A nanobody interface on Capripoxvirus LS014

The surface of LS014 covered by this nanobody combines a helical stretch, parts of several strands and the neighbouring loops, with hydrophobic side chains lying among polar and charged ones. All structures and binding outcomes described here are computational predictions, and none has been measured experimentally.

The target sequence is: MSSNSDLAFCYVLPNINEVTDGIVFIKDNIVYVKLINYGLEALVIDYVNINMDQMNNIKKTLVNKLINVQIIRMNKIKGYIDVKVYNNN

The starting binder is: EVQLVESGGGVVQPGGSLRLSCAASGFSVNGRNMYWYRQAAGIERELIASILPLDIISYVDSVKGRFTISRDNSENTMYLQMNSLRAEDTGLYYCATNELRGERVVKVWGQGTLVTVSS

Co-folded model of the target and the binder:
Amino acid sequence: MSSNSDLAFCYVLPNINEVTDGIVFIKDNIVYVKLINYGLEALVIDYVNINMDQMNNIKKTLVNKLINVQIIRMNKIKGYIDVKVYNNN
Amino acid sequence: EVQLVESGGGVVQPGGSLRLSCAASGFSVNGRNMYWYRQAAGIERELIASILPLDIISYVDSVKGRFTISRDNSENTMYLQMNSLRAEDTGLYYCATNELRGERVVKVWGQGTLVTVSS
């Protein structure tokens, strides 16, 4: 078995539109997730420009929780990933 | 195509109740930031209630305790239950959502539904 296939899985980047798991955290009053399978951080665009009541709700109910997210874009210039919350209902 | 259609407006007396509906197509209401705005004559459109994914909800102070935002995924519809209505609640009520178009976030609006609170 060649080592090339093993190296690929160690440094896999997410695909656009991929649904994956992330753990919610807050940094500088911005809501992010840590993408479990990638070791990367992503901005949750659903929670941009929210008011204090909504931020407090997120702190109480979502921080350190696992949520499903969908990769919507990667900003190569600024070096970050944007996700949205994925609800499969 | 993302579309929103409001309904449920009408004429009611002070203290009365109405339930507004916002039927959505082209997306799932559960997966989007959804908003209710109202516009009284001579005033700019005012955000009054919002619901974000995983039911992160907010209200403007003037409607807290009287209005309740909700959504029903099986009907793909957002609702605004309005209780204890006052003359000041009279106006055109709009639902809205954000849509990502390239790098821009644009707001998509419904047509509005008229609520008149009068004796």

Residues are numbered sequentially along each chain, rather than by an antibody scheme. Each variant is built on and compared with the template, the best design so far, which is initially the starting binder.

If binder Leu52, in CDR2, is changed to Phe, the binder is predicted to bind worse. Neither design can be placed reliably on the target, so contacts cannot explain the difference. Leu52 stays.

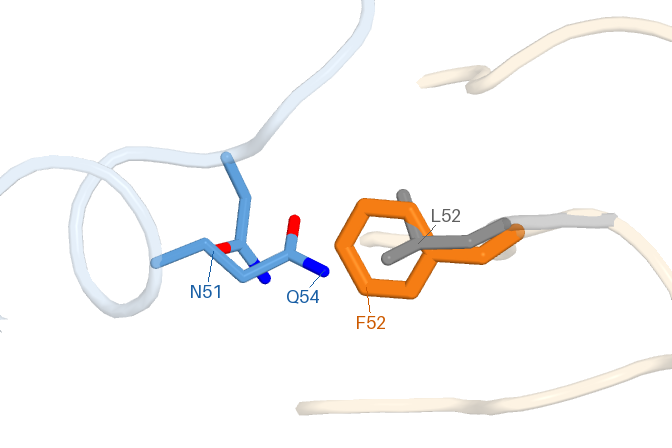
Binder Leu52 to Phe near target Asn51 and Gln54, with the old binder overlaid on the new pose; old side chains are gray, new ones orange and target residues blue. Throughout, dashed lines are the polar contacts of just the one model drawn; the text follows the consensus of the predictions, so the two can differ.

For Leu100 to Ile, in CDR3, the computed verdict is a gain. The binder now adopts a credible pose, with Ile100 against target Ile45. The branched side chain may suit this hydrophobic neighbour, although there is no dependable earlier pose for comparison. This variant becomes the template.

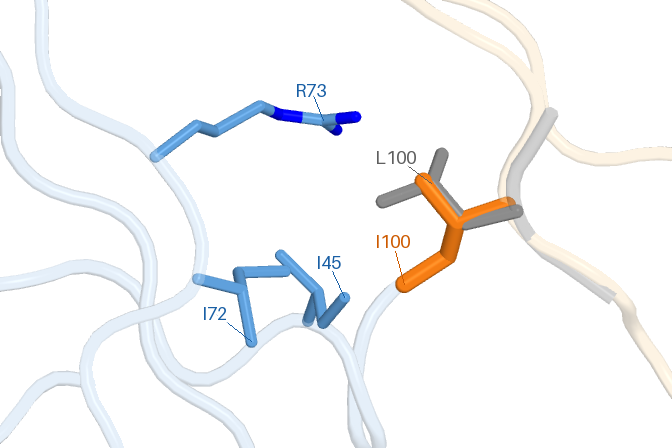
Binder Leu100 to Ile, with target Ile45, Ile72 and Arg73.

With the CDR1 edit Arg32 to Asn, the binder is expected to bind more strongly. Arg32 has no lasting target contact, whereas Asn32 hydrogen bonds to target Lys84, and binder Ile100 also comes to rest against that lysine. A neutral amide is plausibly a better neighbour for lysine than another positive charge. The edit is carried forward.

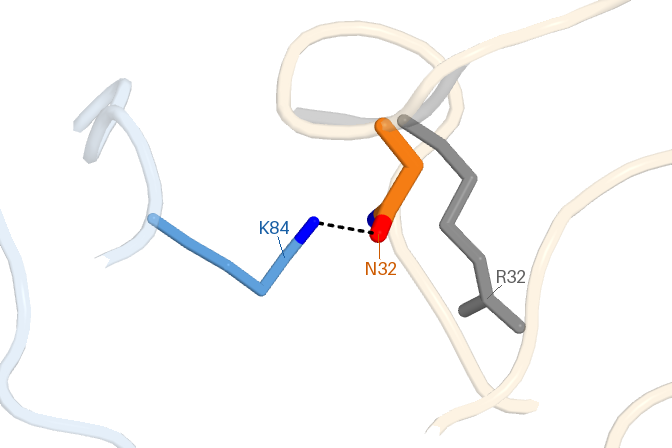
Binder Arg32 to Asn, with target Lys84.

In predicted binding, Asn30 to Gln, in CDR1, leaves the binder about on par with the template. The longer amide still lies against target Asn87 but loses the backbone hydrogen bond to it, apparently at little cost. The template is unchanged.

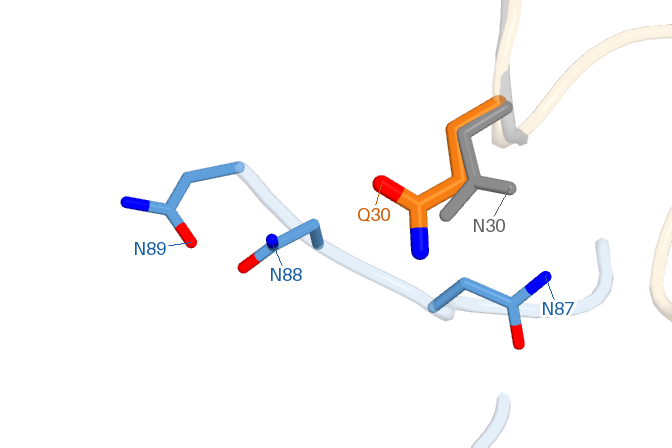
Binder Asn30 to Gln, with target Asn87, Asn88 and Asn89.

If Asn30 is changed to Ser, the binder is predicted to bind about equally well. The smaller residue only grazes target Asn87 and also lacks the hydrogen bond, again suggesting that this contact contributes little. The edit is not kept.

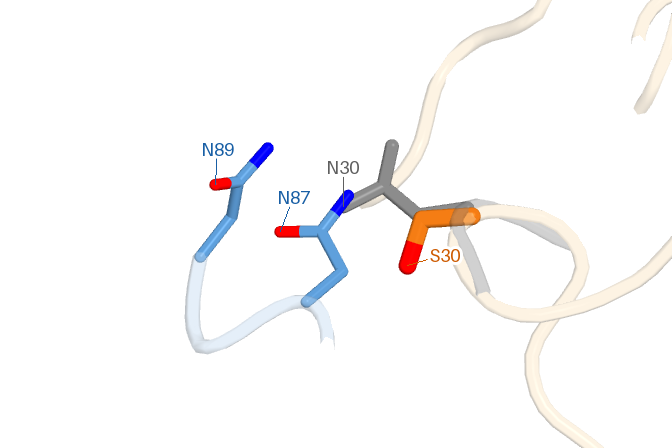
Binder Asn30 to Ser, with target Asn87 and Asn89.

For Asn30 to Gly with Glu103 to Asp, in CDR3, the computed verdict is neutral. Gly30 keeps the backbone bond to target Asn87 but has no side chain to lay against it. Binder Glu103 brushes target Arg73 and Tyr80, and the shorter Asp brushes only Arg73. These differences seem peripheral, and the template stands.

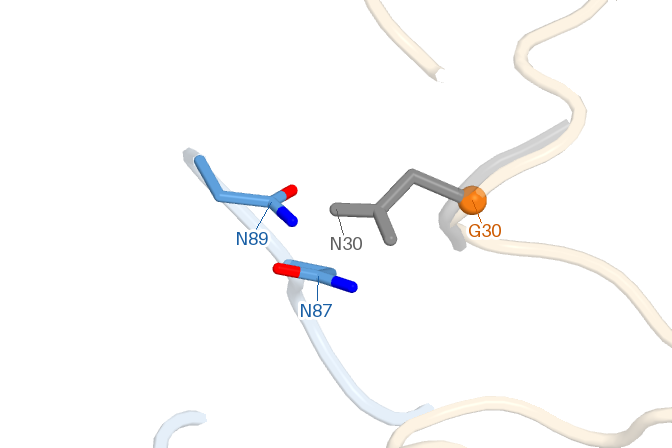
Binder Asn30 to Gly, with target Asn87 and Asn89.

With Pro53 to Val, in CDR2, and Ile100 back to Leu, the binder is expected to bind more strongly. Val53 keeps proline's contacts with target Asp46 and Val85 and its backbone hydrogen bond to Tyr47, and now also nestles against that tyrosine. Binder Ile57 and Ser58 gain hydrogen bonds to Asn57 and Asp53 of the target helix, although binder Asn30, Asn33 and Ile56 lose some packing. Leu100 only skims target Ile72 and Arg73, where isoleucine rests on Ile45, Ile72 and Lys84. The contacts point towards CDR2, but neither edit is isolated. Both enter the template.

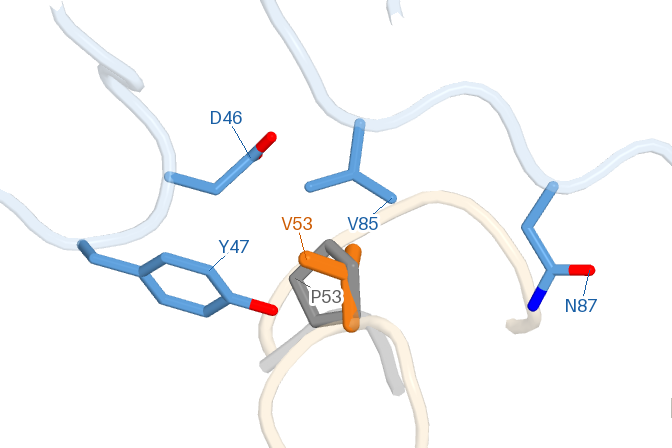
Binder Pro53 to Val, with target Asp46, Tyr47, Val85 and Asn87.

In modelled binding, Leu54 to Asp with Tyr59 to His, both in CDR2, makes the binder far inferior to the template. Leu54 sits on a hydrophobic patch of target Leu62, Ile67 and Val85, while Tyr59 scarcely reaches target Asp53. The variant has no reliable pose. Burying a carboxylate on that patch would probably be costly, though the histidine may contribute.

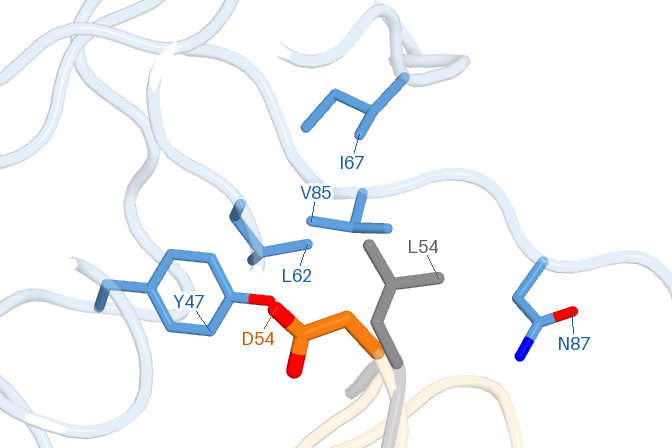
Binder Leu54 to Asp, overlaid on the template pose, with target Leu62, Ile67 and Val85.

If Asn30 to Pro is combined with Asn98 to Asp, in CDR3, the binder is predicted to bind better. Pro30 gives up hydrogen bonds to target Asn87 and Asn89, and position 98 has no persistent target contact before or after, so the edited residues' contacts do not explain the gain. Elsewhere, binder Leu100 settles against target Ile45 and the Gly102 backbone bonds to target Arg73, while Ser58 loses its bond to target Asp53. An indirect effect on loop shape is possible. Both edits are carried forward.

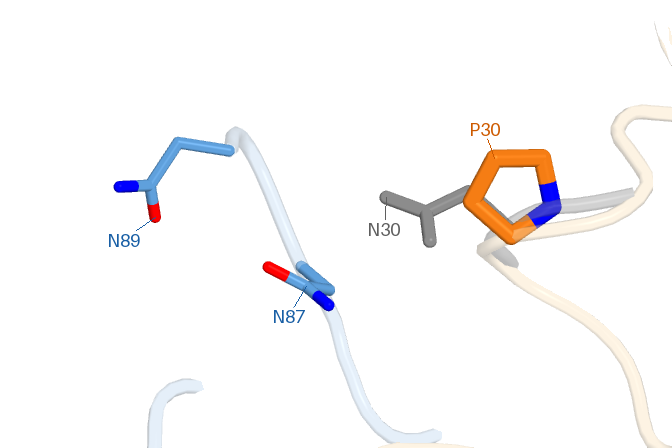
Binder Asn30 to Pro, with target Asn87 and Asn89.

For Leu52 to Gln, the computed verdict is a large loss. Leucine lies against target Tyr47 and Gln54, whereas the variant cannot be placed with confidence. Glutamine is similar in size but polar, which suggests that this site needs a nonpolar surface.

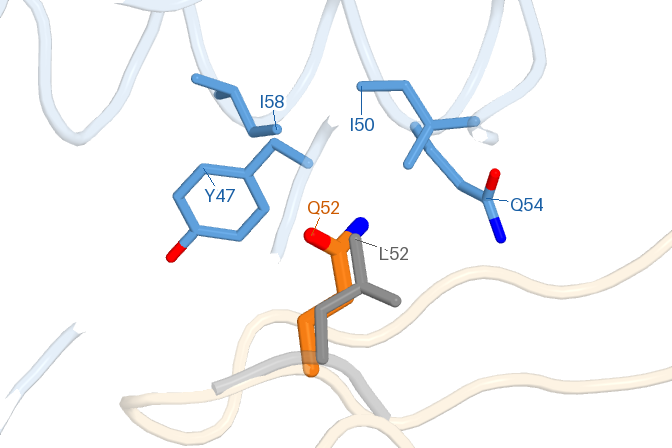
Binder Leu52 to Gln, overlaid on the template pose, with target Tyr47, Ile50, Gln54 and Ile58.

With Leu54 to Tyr and Tyr59 to His, the binder is expected to bind much less strongly. Tyr54 meets the same target Leu62, Ile67 and Val85 as leucine, and His59 remains marginal at target Asp53. The contacts therefore leave the loss unexplained. The larger ring may fit poorly, but His59, shared with the Asp54 variant, could also be responsible.

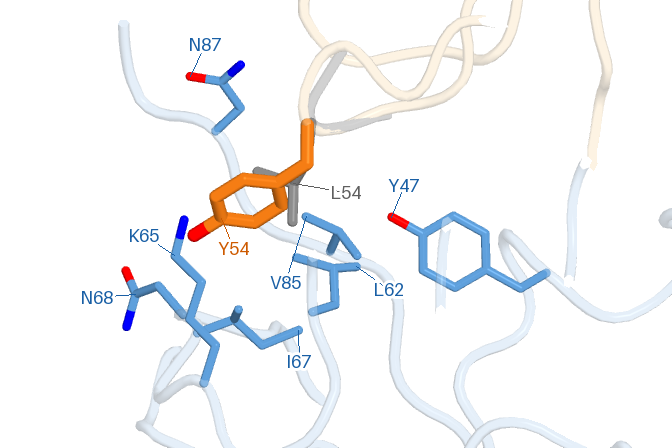
Binder Leu54 to Tyr, with target Leu62, Ile67, Val85 and their neighbours.

In predicted binding, Leu52 to Ile leaves the binder far inferior to the template. Ile52 retains target Tyr47 and Gln54 and even adds Ile50. However, binder Ile56 trades target Leu62 for Gln54, and binder Ile57 and Ser58 lose their hydrogen bonds to target Asn57, with Ser58 bonding to Asn51 instead. Branching closer to the backbone may disturb how CDR2 lies along the helix, so hydrophobicity alone seems insufficient.

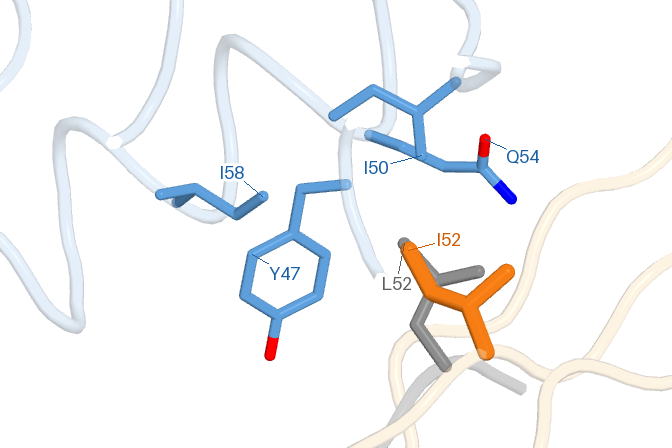
Binder Leu52 to Ile, with target Tyr47, Ile50, Gln54 and Ile58.

If Leu54 to Gly is paired with Val105 to Ile, in CDR3, the binder is predicted to bind worse. Glycine vacates the hydrophobic patch, and neighbouring Val53 loses its packing against target Tyr47. Ile105 keeps target Val48 and reaches Ile45, but lacks valine's backbone hydrogen bond to target Asn49, while binder Leu100 comes away from Ile45. Either edit could account for the loss.

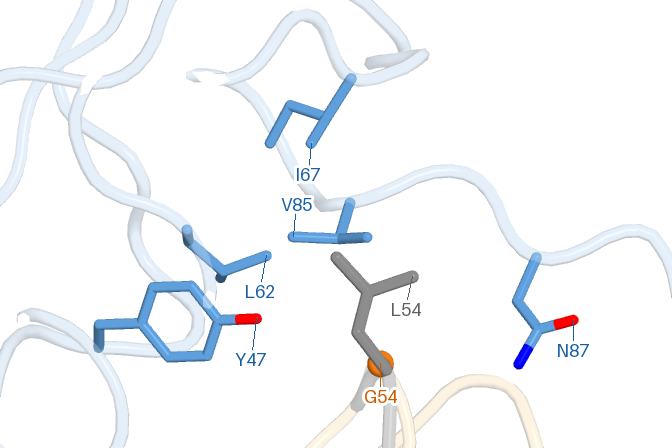
Binder Leu54 to Gly, with target Tyr47, Leu62, Ile67, Val85 and Asn87.

For Gly31 to Asp, in CDR1, with Leu54 to Tyr, the computed verdict is a large loss. Gly31 lies at the fringe of target Asp46 and Lys84, and the variant has no dependable pose. A second loss involving Tyr54, this time without His59, strengthens the suspicion that the ring fits badly. Asp31 might also be repelled by target Asp46.

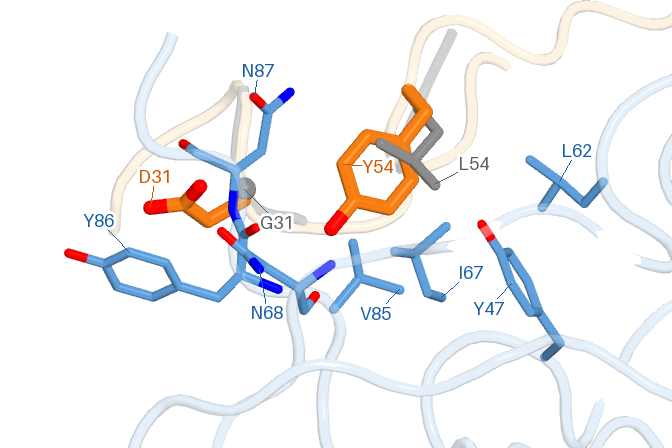
Binder Leu54 to Tyr and Gly31 to Asp, overlaid on the template pose, with target Tyr47, Leu62, Ile67 and Val85.

With Val53 to Leu and Glu103 to Thr, the binder is expected to bind less strongly. Leu53 preserves valine's contacts with target Asp46, Tyr47 and Val85, and Thr103 sits more closely against target Arg73 than glutamate does. The contacts offer no clear cause, though extra bulk at position 53 or the loss of a negative charge near the arginine might matter.

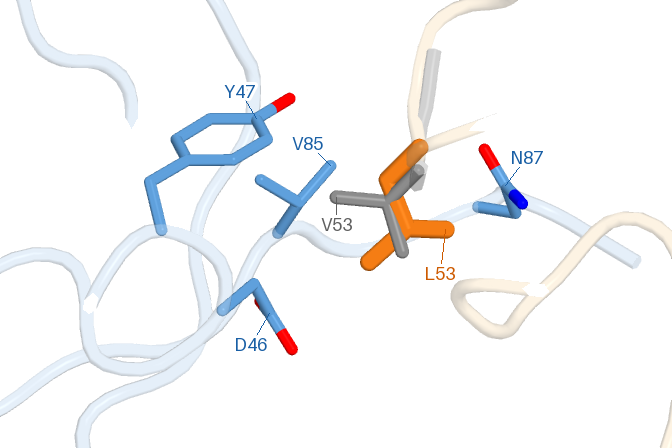
Binder Val53 to Leu, with target Asp46, Tyr47, Val85 and Asn87.

In modelled binding, Asn33 to Pro, in CDR1, with Leu100 to Gly makes the binder far inferior to the template. Proline removes the hydrogen bond from Asn33 to the backbone of target Asp46, and glycine removes the packing against target Ile45 and Arg73. The pose shifts, and hydrogen bonds to target Asn57 and Arg73 disappear. The two original residues may help hold the binder in position, but their contributions cannot be separated.

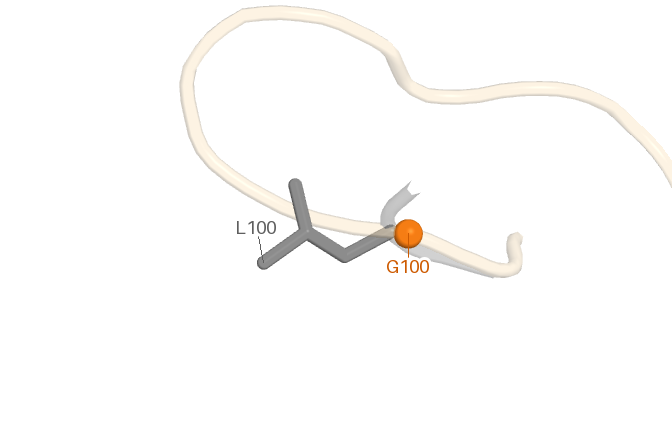
Binder Leu100 to Gly, with the old binder overlaid on the new pose and no target residue near enough to draw.

If Val53 to Phe and Leu100 to Val are made together, the binder is predicted to bind far worse. No trustworthy pose remains. The ring may crowd the space beside target Asp46, Tyr47 and Val85, and the shorter Val100 may fail to reach target Ile45 and Arg73.

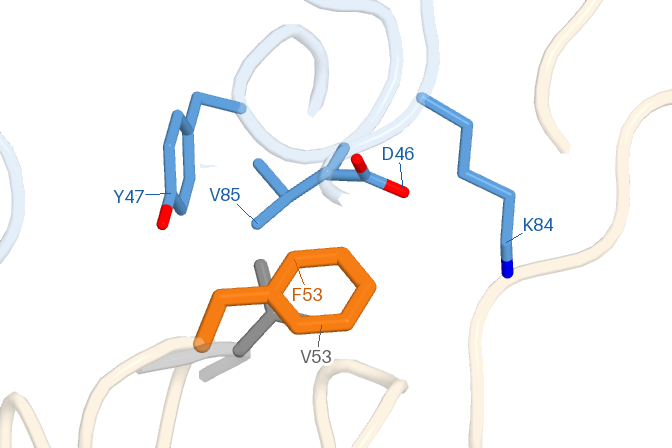
Binder Val53 to Phe, with target Asp46, Tyr47, Lys84 and Val85.

The best design overall is thus the template carrying Asn30 to Pro, Arg32 to Asn, Pro53 to Val and Asn98 to Asp, with position 100 returned to leucine. It has a confidently modelled interface and is predicted to bind far better than the starting binder.

Its sequence is: EVQLVESGGGVVQPGGSLRLSCAASGFSVPGNNMYWYRQAAGIERELIASILVLDIISYVDSVKGRFTISRDNSENTMYLQMNSLRAEDTGLYYCATDELRGERVVKVWGQGTLVTVSS

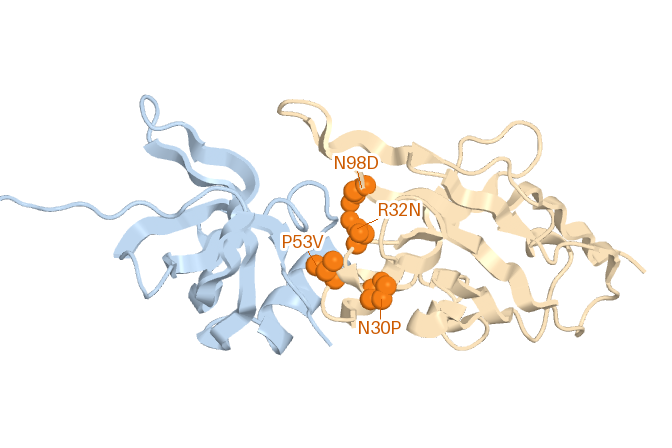
The final complex, with the target pale blue, the binder pale orange and side chains that differ from the start as orange spheres.

The predictions favor an interface centred on closely fitted aliphatic side chains in CDR2: Leu52 against target Tyr47 and Gln54, Val53 against target Asp46, Tyr47 and Val85, and Leu54 on target Leu62, Ile67 and Val85. Binder Ile56 rests along the target helix, to which Ser50, Ile57 and Ser58 make hydrogen bonds. In CDR1, the favored design uses neutral amides, with Asn32 bonding to target Lys84 and Asn33 to the backbone of target Asp46. In CDR3, aliphatic residues at 100 and 105 cover target Ile45 and Val48, supported by backbone bonds to target Arg73 and Asn49. Binder position 30 tolerates several residues, and Pro30 and Asp98 are favored as a pair.

The predictions argue most directly against arginine at binder position 32 and against polar, aromatic or beta-branched replacements for Leu52. On the less certain evidence of paired edits, they also disfavor enlarging Val53, making Leu54 charged, aromatic or very small, and giving up the contacts of Asn33 and Leu100 together.